The target is a Deinococcus enzyme of the catechol 2,3-dioxygenase-like lactoylglutathione lyase family. The site is a surface of β-strands, mixing valines with polar and charged side chains, bordered by loops. A 68-residue minibinder lies against it with two helices.

Target sequence: MSWTLEVIVVPVTDLDRARTFYADGLGFHVDHDTVRGGQRVIQFTPPGSGCSVVMGSALRPMPPGTLRGMQLVVNDLRAAHAELLARGVPAGDIQVLGGPSPRPATADDDLNFVGFLSFQDPDGNGWTVQQITARP

Starting binder sequence: SKREEAEKILKDLYELKDDIKEEFEKNKEKYKEDGISDEEYMERRQSSLTFVQNQIQEVYEEILEELQ

Structure prediction before any mutation:
Amino acid sequence: MSWTLEVIVVPVTDLDRARTFYADGLGFHVDHDTVRGGQRVIQFTPPGSGCSVVMGSALRPMPPGTLRGMQLVVNDLRAAHAELLARGVPAGDIQVLGGPSPRPATADDDLNFVGFLSFQDPDGNGWTVQQITARP
Amino acid sequence: SKREEAEKILKDLYELKDDIKEEFEKNKEKYKEDGISDEEYMERRQSSLTFVQNQIQEVYEEILEELQ
Repeated sequence: MSWTLEVIVVPVTDLDRARTFYADGLGFHVDHDTVRGGQRVIQFTPPGSGCSVVMGSALRPMPPGTLRGMQLVVNDLRAAHAELLARGVPAGDIQVLGGPSPRPATADDDLNFVGFLSFQDPDGNGWTVQQITARP
Repeated sequence: SKREEAEKILKDLYELKDDIKEEFEKNKEKYKEDGISDEEYMERRQSSLTFVQNQIQEVYEEILEELQ
């Protein structure tokens, strides 16, 4: 059996604010942003990913800001951290995981697989970013 | 009433579904210019339409739940 995760819902309160964050801050492609009556739906797709992120007038959403467990991967986490801060994304400090407890990264740490940072979108939905230095 | 509210939401969602189809068609050349393959374009289009259809189904299920 072969599966593809195609869509996840990110629950937000303000679609204009979210569009600024996800498109301008994170660089996600806006697939469409469509309004009809009291309903609006925006679909984003992260560059390099086949999974899309959807926001809008969902009738049974998770409470806005409560999404957790979403993880992005980059090949250079220090560069990504600097870019996120420069774009106004409040990225947390880089942590090293894989030991007995998380600890702040130093300049000498090899971050491959073990380097992580976190940020929240404007509603408080949580994202993490992991470094994987080489991809297939 | 809750039924009247649900009927309005359903109408908006069905019309939104049609509008999304039109947005994808209108922007088809822009997707090519952005380097998005025809296959990726169709997949993104289908994902958007399926999402709205799932929202329509959730409204319908809420109506059925209220009748019980």

All structures and changes in binding described here are computed, not measured.

In the starting design, helix 1 runs along the target from His29 to Gln39. Helix 2 sets binder Arg44 against target Asp31, binder Phe51 on target Val9, Val41 and Val54, and its later glutamates beside target Arg60. Mutations always refer to the binder, and each variant is built from and compared with the best design so far.

Asp12His/Ile20Thr ranks far lower than the starting design. Binder Asp12 had hydrogen-bonded to the backbone of target Gly38 and touched Gln39, while binder Ile20 lay against target His32 and Thr34. The variant cannot be placed reliably on the target, so its contacts are unknown, and the effects of the two mutations cannot be separated.

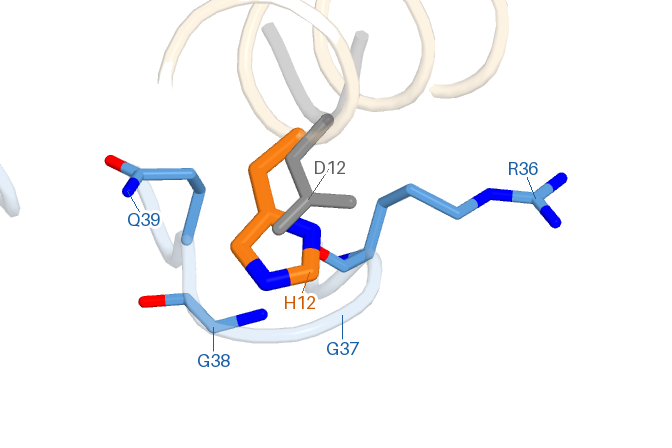
Asp12His is overlaid on the earlier design's pose near target Arg36, Gly37, Gly38 and Gln39, with the old side chain gray, the new one orange and the target residues blue. Throughout, dashed lines are the polar contacts of just the one model drawn; only those that persist from model to model count as bonds in the text.

With Ile9Trp/Gln55Asp, predicted binding is essentially unchanged. The tryptophan rests on target Leu59, as the isoleucine did. Binder residue 55 trades contact with target Ala58 for a hydrogen bond to Ser57, contact with Leu59 and a salt bridge to Arg60. These exposed polar interactions may only repay the cost of displacing water, and the starting design stays.

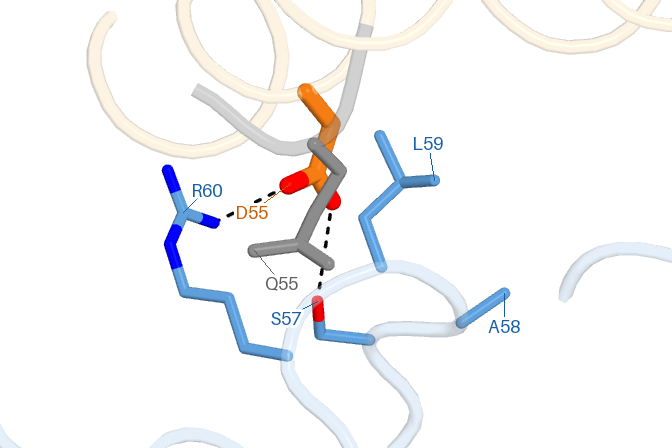
Gln55Asp is shown with target Ser57, Ala58, Leu59 and Arg60.

Asp12Glu/Ser47Thr is predicted to boost binding and becomes the best design so far. The longer Glu12 keeps the hydrogen bond to the backbone of target Gly38, adds one to Gln39 and reaches Gly37. Where binder Ser47 only grazed the target, threonine, with its extra methyl group, sits against target Val7 and Gln43. Both mutations plausibly close small gaps, though neither is tested alone.

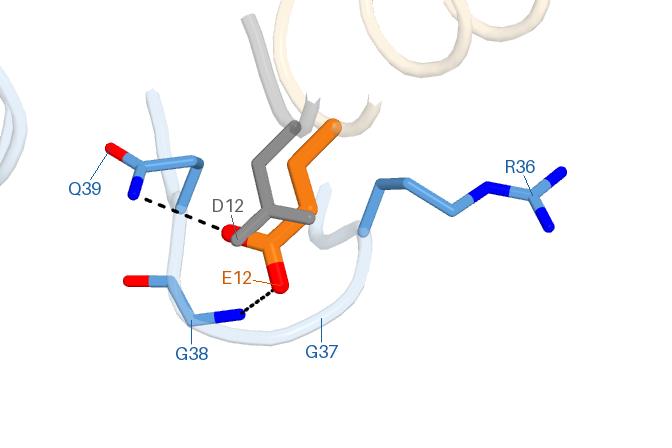
Asp12Glu is shown beside target Arg36, Gly37, Gly38 and Gln39.

Ile20Asn/Arg44Asn is computed to be strongly unfavorable. Binder Arg44 had formed a salt bridge with target Asp31, hydrogen-bonded to His29 and lain against Thr45. Asparagine is shorter and uncharged, and at position 20 it replaces a hydrophobic side chain with a polar one. Either change could be costly, but no dependable model of the complex emerges to show how.

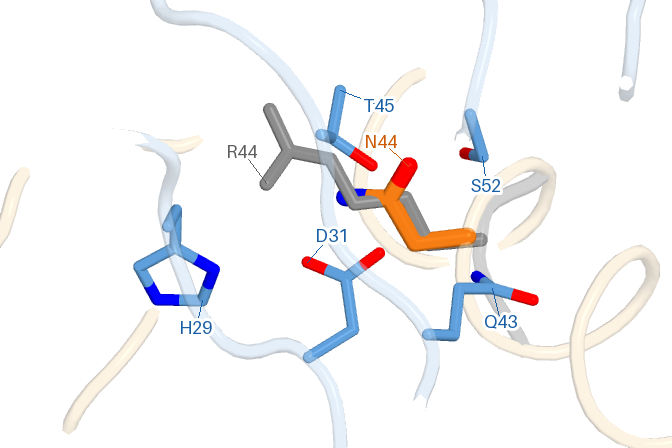
Arg44Asn is overlaid on the earlier design's pose among target His29, Asp31, Gln43 and Thr45.

Ile20Ser alone sharply reduces predicted binding. The binder's placement is again uncertain, but here a single mutation is responsible. Isoleucine had covered target His32 and Thr34, and a small, polar serine probably cannot replace that nonpolar surface. The same reasoning fits the earlier variants carrying threonine or asparagine at this position.

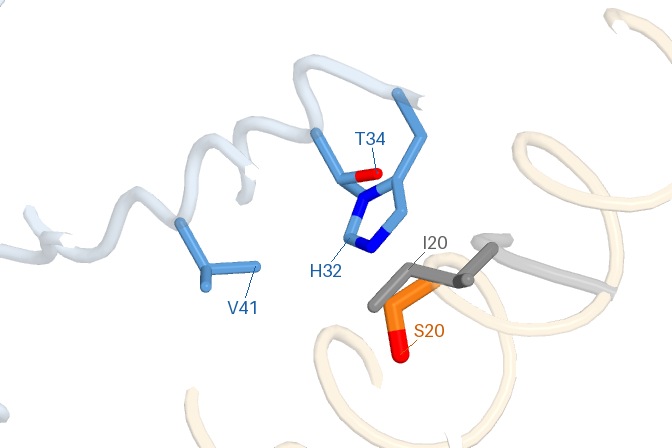
Ile20Ser is shown with target His32, Thr34 and Val41.

Ser48Asp ranks far below the best design so far. The serine hydroxyl had hydrogen-bonded to target His32 and Gln43, and the variant yields no trustworthy bound arrangement. A likely reason is that aspartate forces a larger, charged group into a confined spot against the strands.

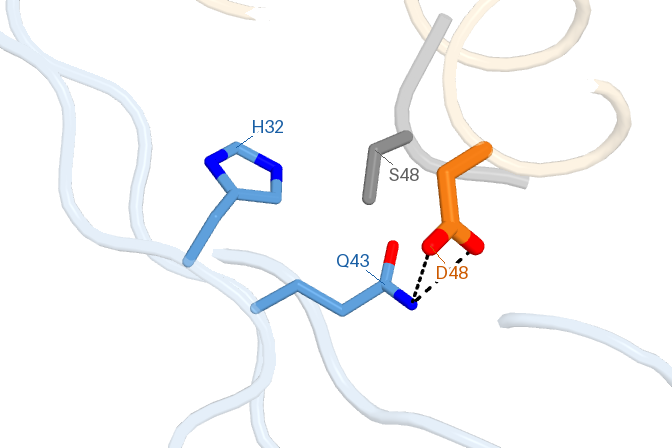
Ser48Asp is shown next to target His32 and Gln43.

Glu58Lys leaves predicted binding about the same and is not kept. In the current design, binder Glu58 touches target Leu59, and lysine does likewise. Tolerance of a charge reversal suggests that this contact depends on the aliphatic stem that both side chains share.

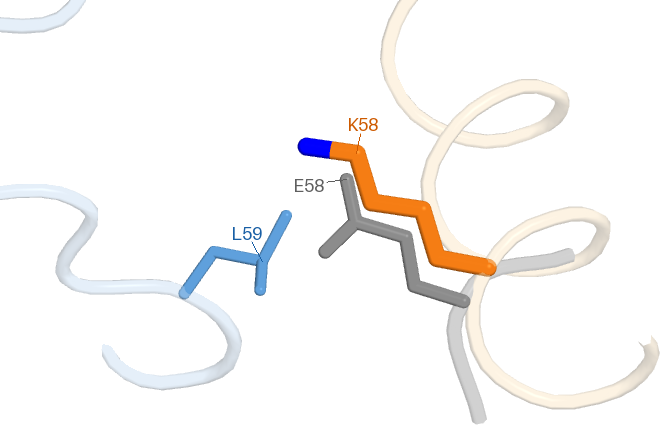
Glu58Lys is shown beside target Leu59.

Ile9Leu/Leu16Val is predicted to diminish binding. Binder Leu9 makes fuller contact with target Gln39, and binder Glu23 now meets target His32. However, binder Leu16 had spanned target Thr34, Val35, Arg36 and Val41, whereas valine reaches only Thr34 and Val41. The shorter side chain is the likelier cause, although this variant does not isolate it.

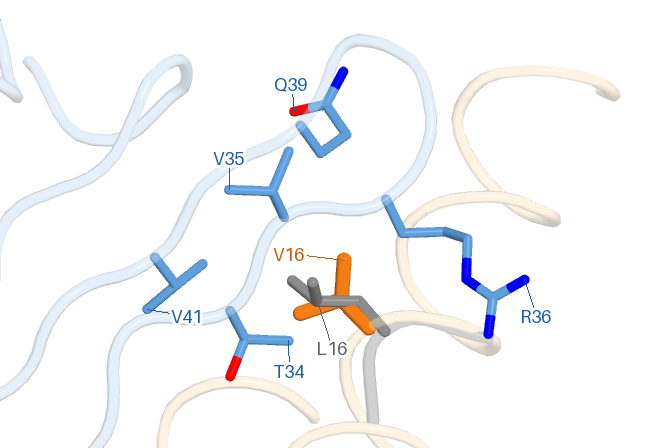
Leu16Val is shown with target Thr34, Val35, Arg36 and Val41.

Glu43Arg greatly improves predicted binding and is carried forward. The glutamate had no lasting contact with the target. Arginine lies against target Glu6 and Gly50, hydrogen-bonds to their backbones and also bonds to Ser52. Its guanidinium group can donate hydrogen bonds where a carboxylate cannot, and a positive charge probably suits the neighborhood of Glu6. Elsewhere, binder Thr47 gains a hydrogen bond to target Gln43, and binder Gln55 one to the backbone of target Leu59.

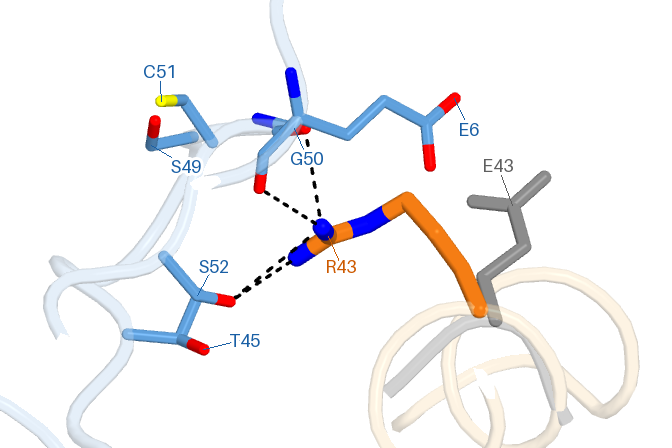
Glu43Arg is shown among target Glu6, Ser49, Gly50 and Ser52.

Leu16Ile ranks lower. Isoleucine keeps contact with target Thr34 and Arg36 and picks up Gln39, but loses Val35 and Val41. Hydrogen bonds from binder Glu12 to target Gly38 and from binder Ser48 to target His32 also disappear. Because the two side chains are the same size, shape seems to matter: branching next to the backbone may shift how the helix sits.

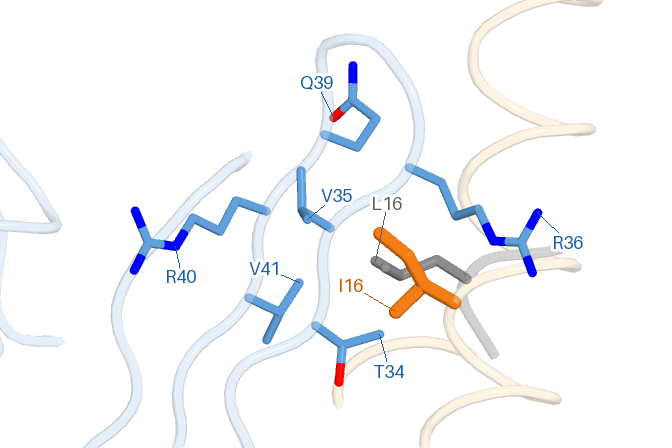
Leu16Ile is shown with target Thr34, Val35, Arg36, Gln39 and Val41.

For Arg44Tyr/Val52Tyr, predicted binding is greatly reduced. Tyrosine cannot reproduce the arginine's salt bridge with target Asp31, and binder Val52, which only brushed target Val41, becomes a bulky ring. Lost charge and crowding are both plausible causes, but the modelled complex is too uncertain to distinguish them.

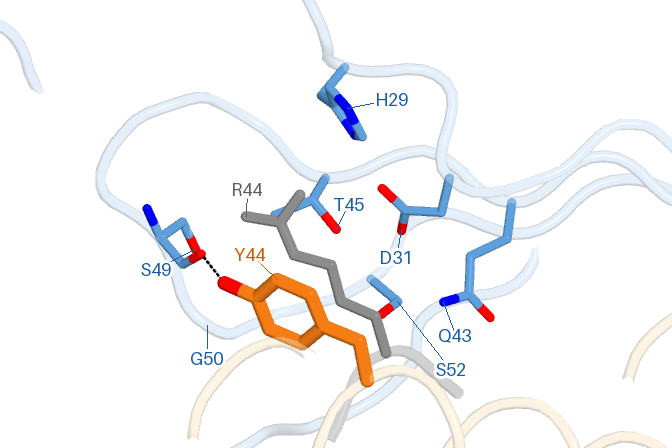
Arg44Tyr is shown near target His29, Asp31, Gln43 and Thr45.

Glu15Leu/Leu16Ile is computed to be unfavorable. Binder Leu15 still lies along target Arg36 but gives up the salt bridge that glutamate made. Binder Ile16 retains target Val41 this time, yet again misses Val35, and binder Ser48 again loses its hydrogen bond to target His32. Since Leu16Ile ranks lower by itself, the cost of removing the salt bridge remains unclear.

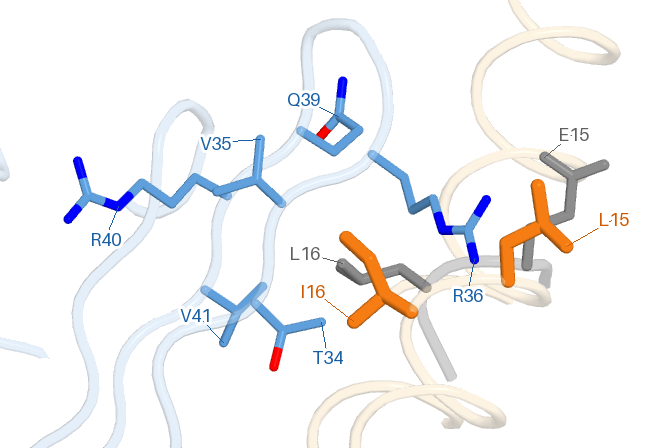
Glu15Leu and Leu16Ile are shown with target Thr34, Val35, Arg36, Gln39 and Val41.

Leu16Ile/Glu40Ala ranks below the best design so far. Binder Glu40 had only skimmed target Thr45, Ser49 and Gly50, and alanine makes no persistent contact. The isoleucine loses target Val35 and Val41, as it does alone, which could be enough to explain the result. Binder Arg43 also loses its hydrogen bond to the backbone of target Glu6.

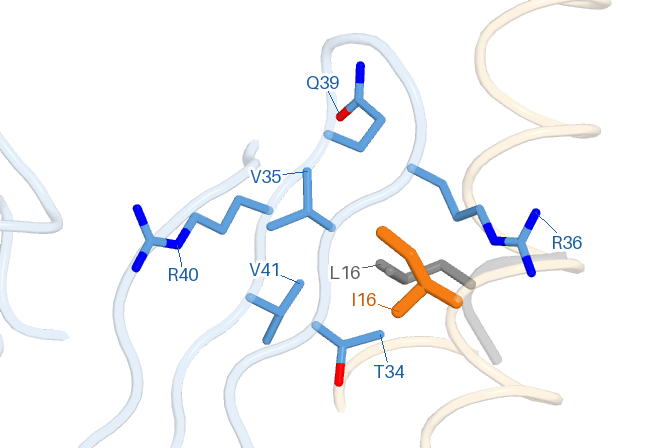
Leu16Ile is shown beside target Thr34, Val35, Arg36, Gln39 and Val41.

Ile9Ser/Ser48Asn is predicted to diminish binding markedly. Binder residue 9 remains at the fringe of target Gln39. Asparagine at position 48 still hydrogen-bonds to target His32 and Gln43 and now presses against both, but its backbone no longer bonds to Gln43. Binder Glu12, Thr47 and Gln55 lose hydrogen bonds too. The larger side chain may wedge the helix away from the strands, consistent with Ser48Asp, though Ile9Ser could also weaken the binder's own core.

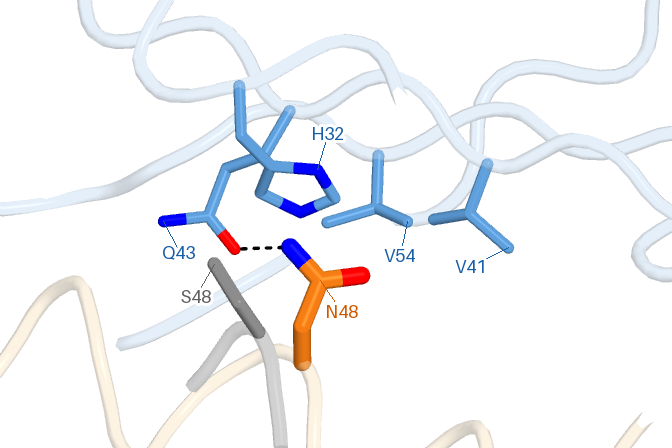
Ser48Asn is shown with target His32, Val41, Gln43 and Val54.

Arg43Leu reduces predicted binding. Leucine still touches target Glu6, but it cannot make the hydrogen bonds to Ser52 or to the backbones of Glu6 and Gly50. Binder Thr47 also loses its hydrogen bond to target Gln43. This supports the view that the arginine's charged tip supplies something that nonpolar contact does not.

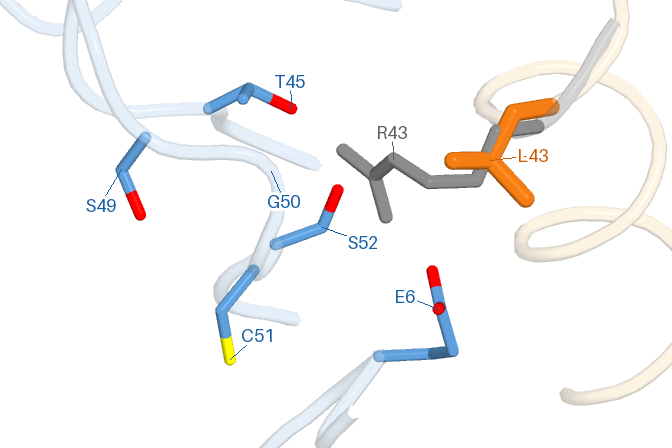
Arg43Leu is shown among target Glu6, Ser49, Gly50 and Ser52.

Arg43Ala/Arg44Asn ranks much lower. Alanine leaves target Glu6, Gly50 and Ser52 out of reach. Binder Asn44 hydrogen-bonds to target Asp31 and keeps its backbone bond to Gln43, but the salt bridge and the contacts with His29 and Thr45 are gone. The large drop probably reflects the removal of both neighboring polar networks, in unknown proportions.

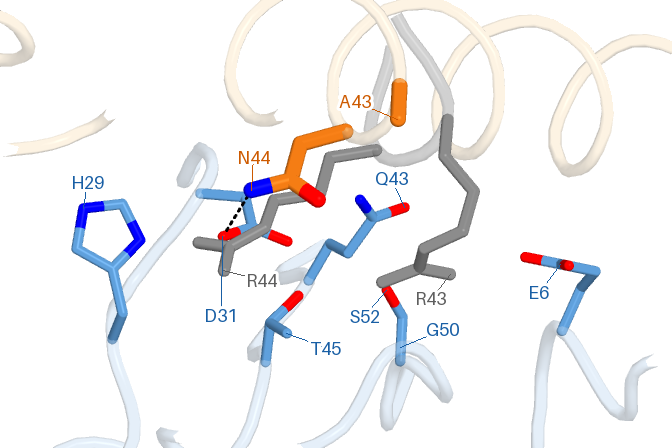
Arg43Ala and Arg44Asn are shown with target Glu6, His29, Asp31, Gln43, Gly50 and Ser52.

Tyr31Phe/Ser48Ala is computed to be favorable and is kept. Each mutation removes a hydroxyl group. Binder Phe31 gives up the hydrogen bond to the backbone of target Asp31 and rests against both His29 and Asp31. Binder Ala48 loses the side-chain bonds to target His32 and Gln43 but retains its backbone bond to Gln43, and binder Ile36 regains contact with target His29. The hydroxyls may have cost more to bury than their bonds returned, and alanine is both small and well suited to a helix, but neither mutation can be credited alone.

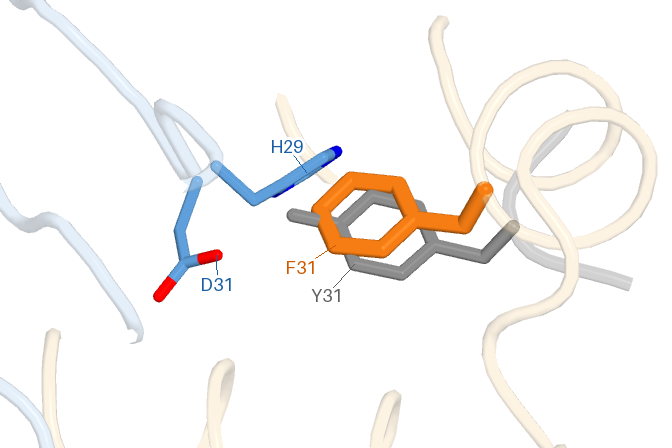
Tyr31Phe is shown against target His29 and Asp31.

This last variant is the best design overall. It carries Asp12Glu/Tyr31Phe/Glu43Arg/Ser47Thr/Ser48Ala, ranks far higher than the starting design and has a confidently predicted interface.

Final binder sequence: SKREEAEKILKELYELKDDIKEEFEKNKEKFKEDGISDEEYMRRRQTALTFVQNQIQEVYEEILEELQ

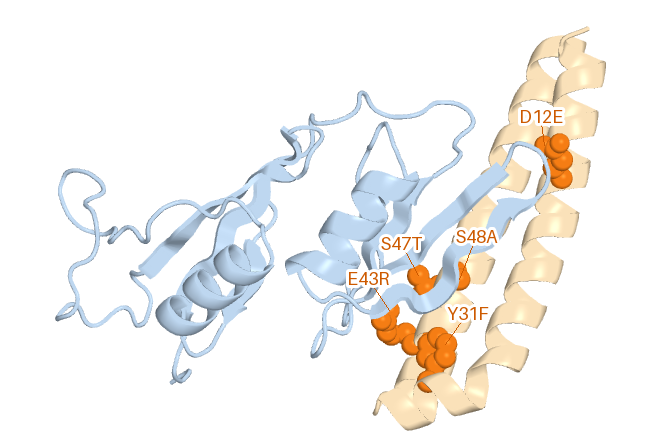
The final complex is shown with the target in pale blue, the binder in pale orange and the side chains that differ from the start as orange spheres.

On helix 1, the predictions favor hydrophobic side chains of the right shape: leucine at binder position 16, reaching target Val35 and Val41, and isoleucine at 20, covering target His32 and Thr34. On helix 2, they favor arginine at 43, the clearest gain from a single mutation, donating hydrogen bonds to target Glu6, Gly50 and Ser52. Arginine at 44, paired with target Asp31, also appears important, although it is only ever changed alongside another residue. Glutamate at 12 with threonine at 47, and phenylalanine at 31 with alanine at 48, are favored as pairs. Binder Phe51 on the target's valines, and the salt bridges from binder Asp19 to target Arg36 and from binder Glu62 and Glu65 to target Arg60, remain in the final model but are untested.

The predictions argue against β-branched residues at binder position 16, polar residues at 20, replacing the arginines at 43 and 44, and side chains such as aspartate or asparagine at 48, where a small residue seems necessary. Changes of charge near target Leu59 and Arg60 make little predicted difference. Across this site, an added hydrogen bond seems to help only when the side chain that makes it also fits the space.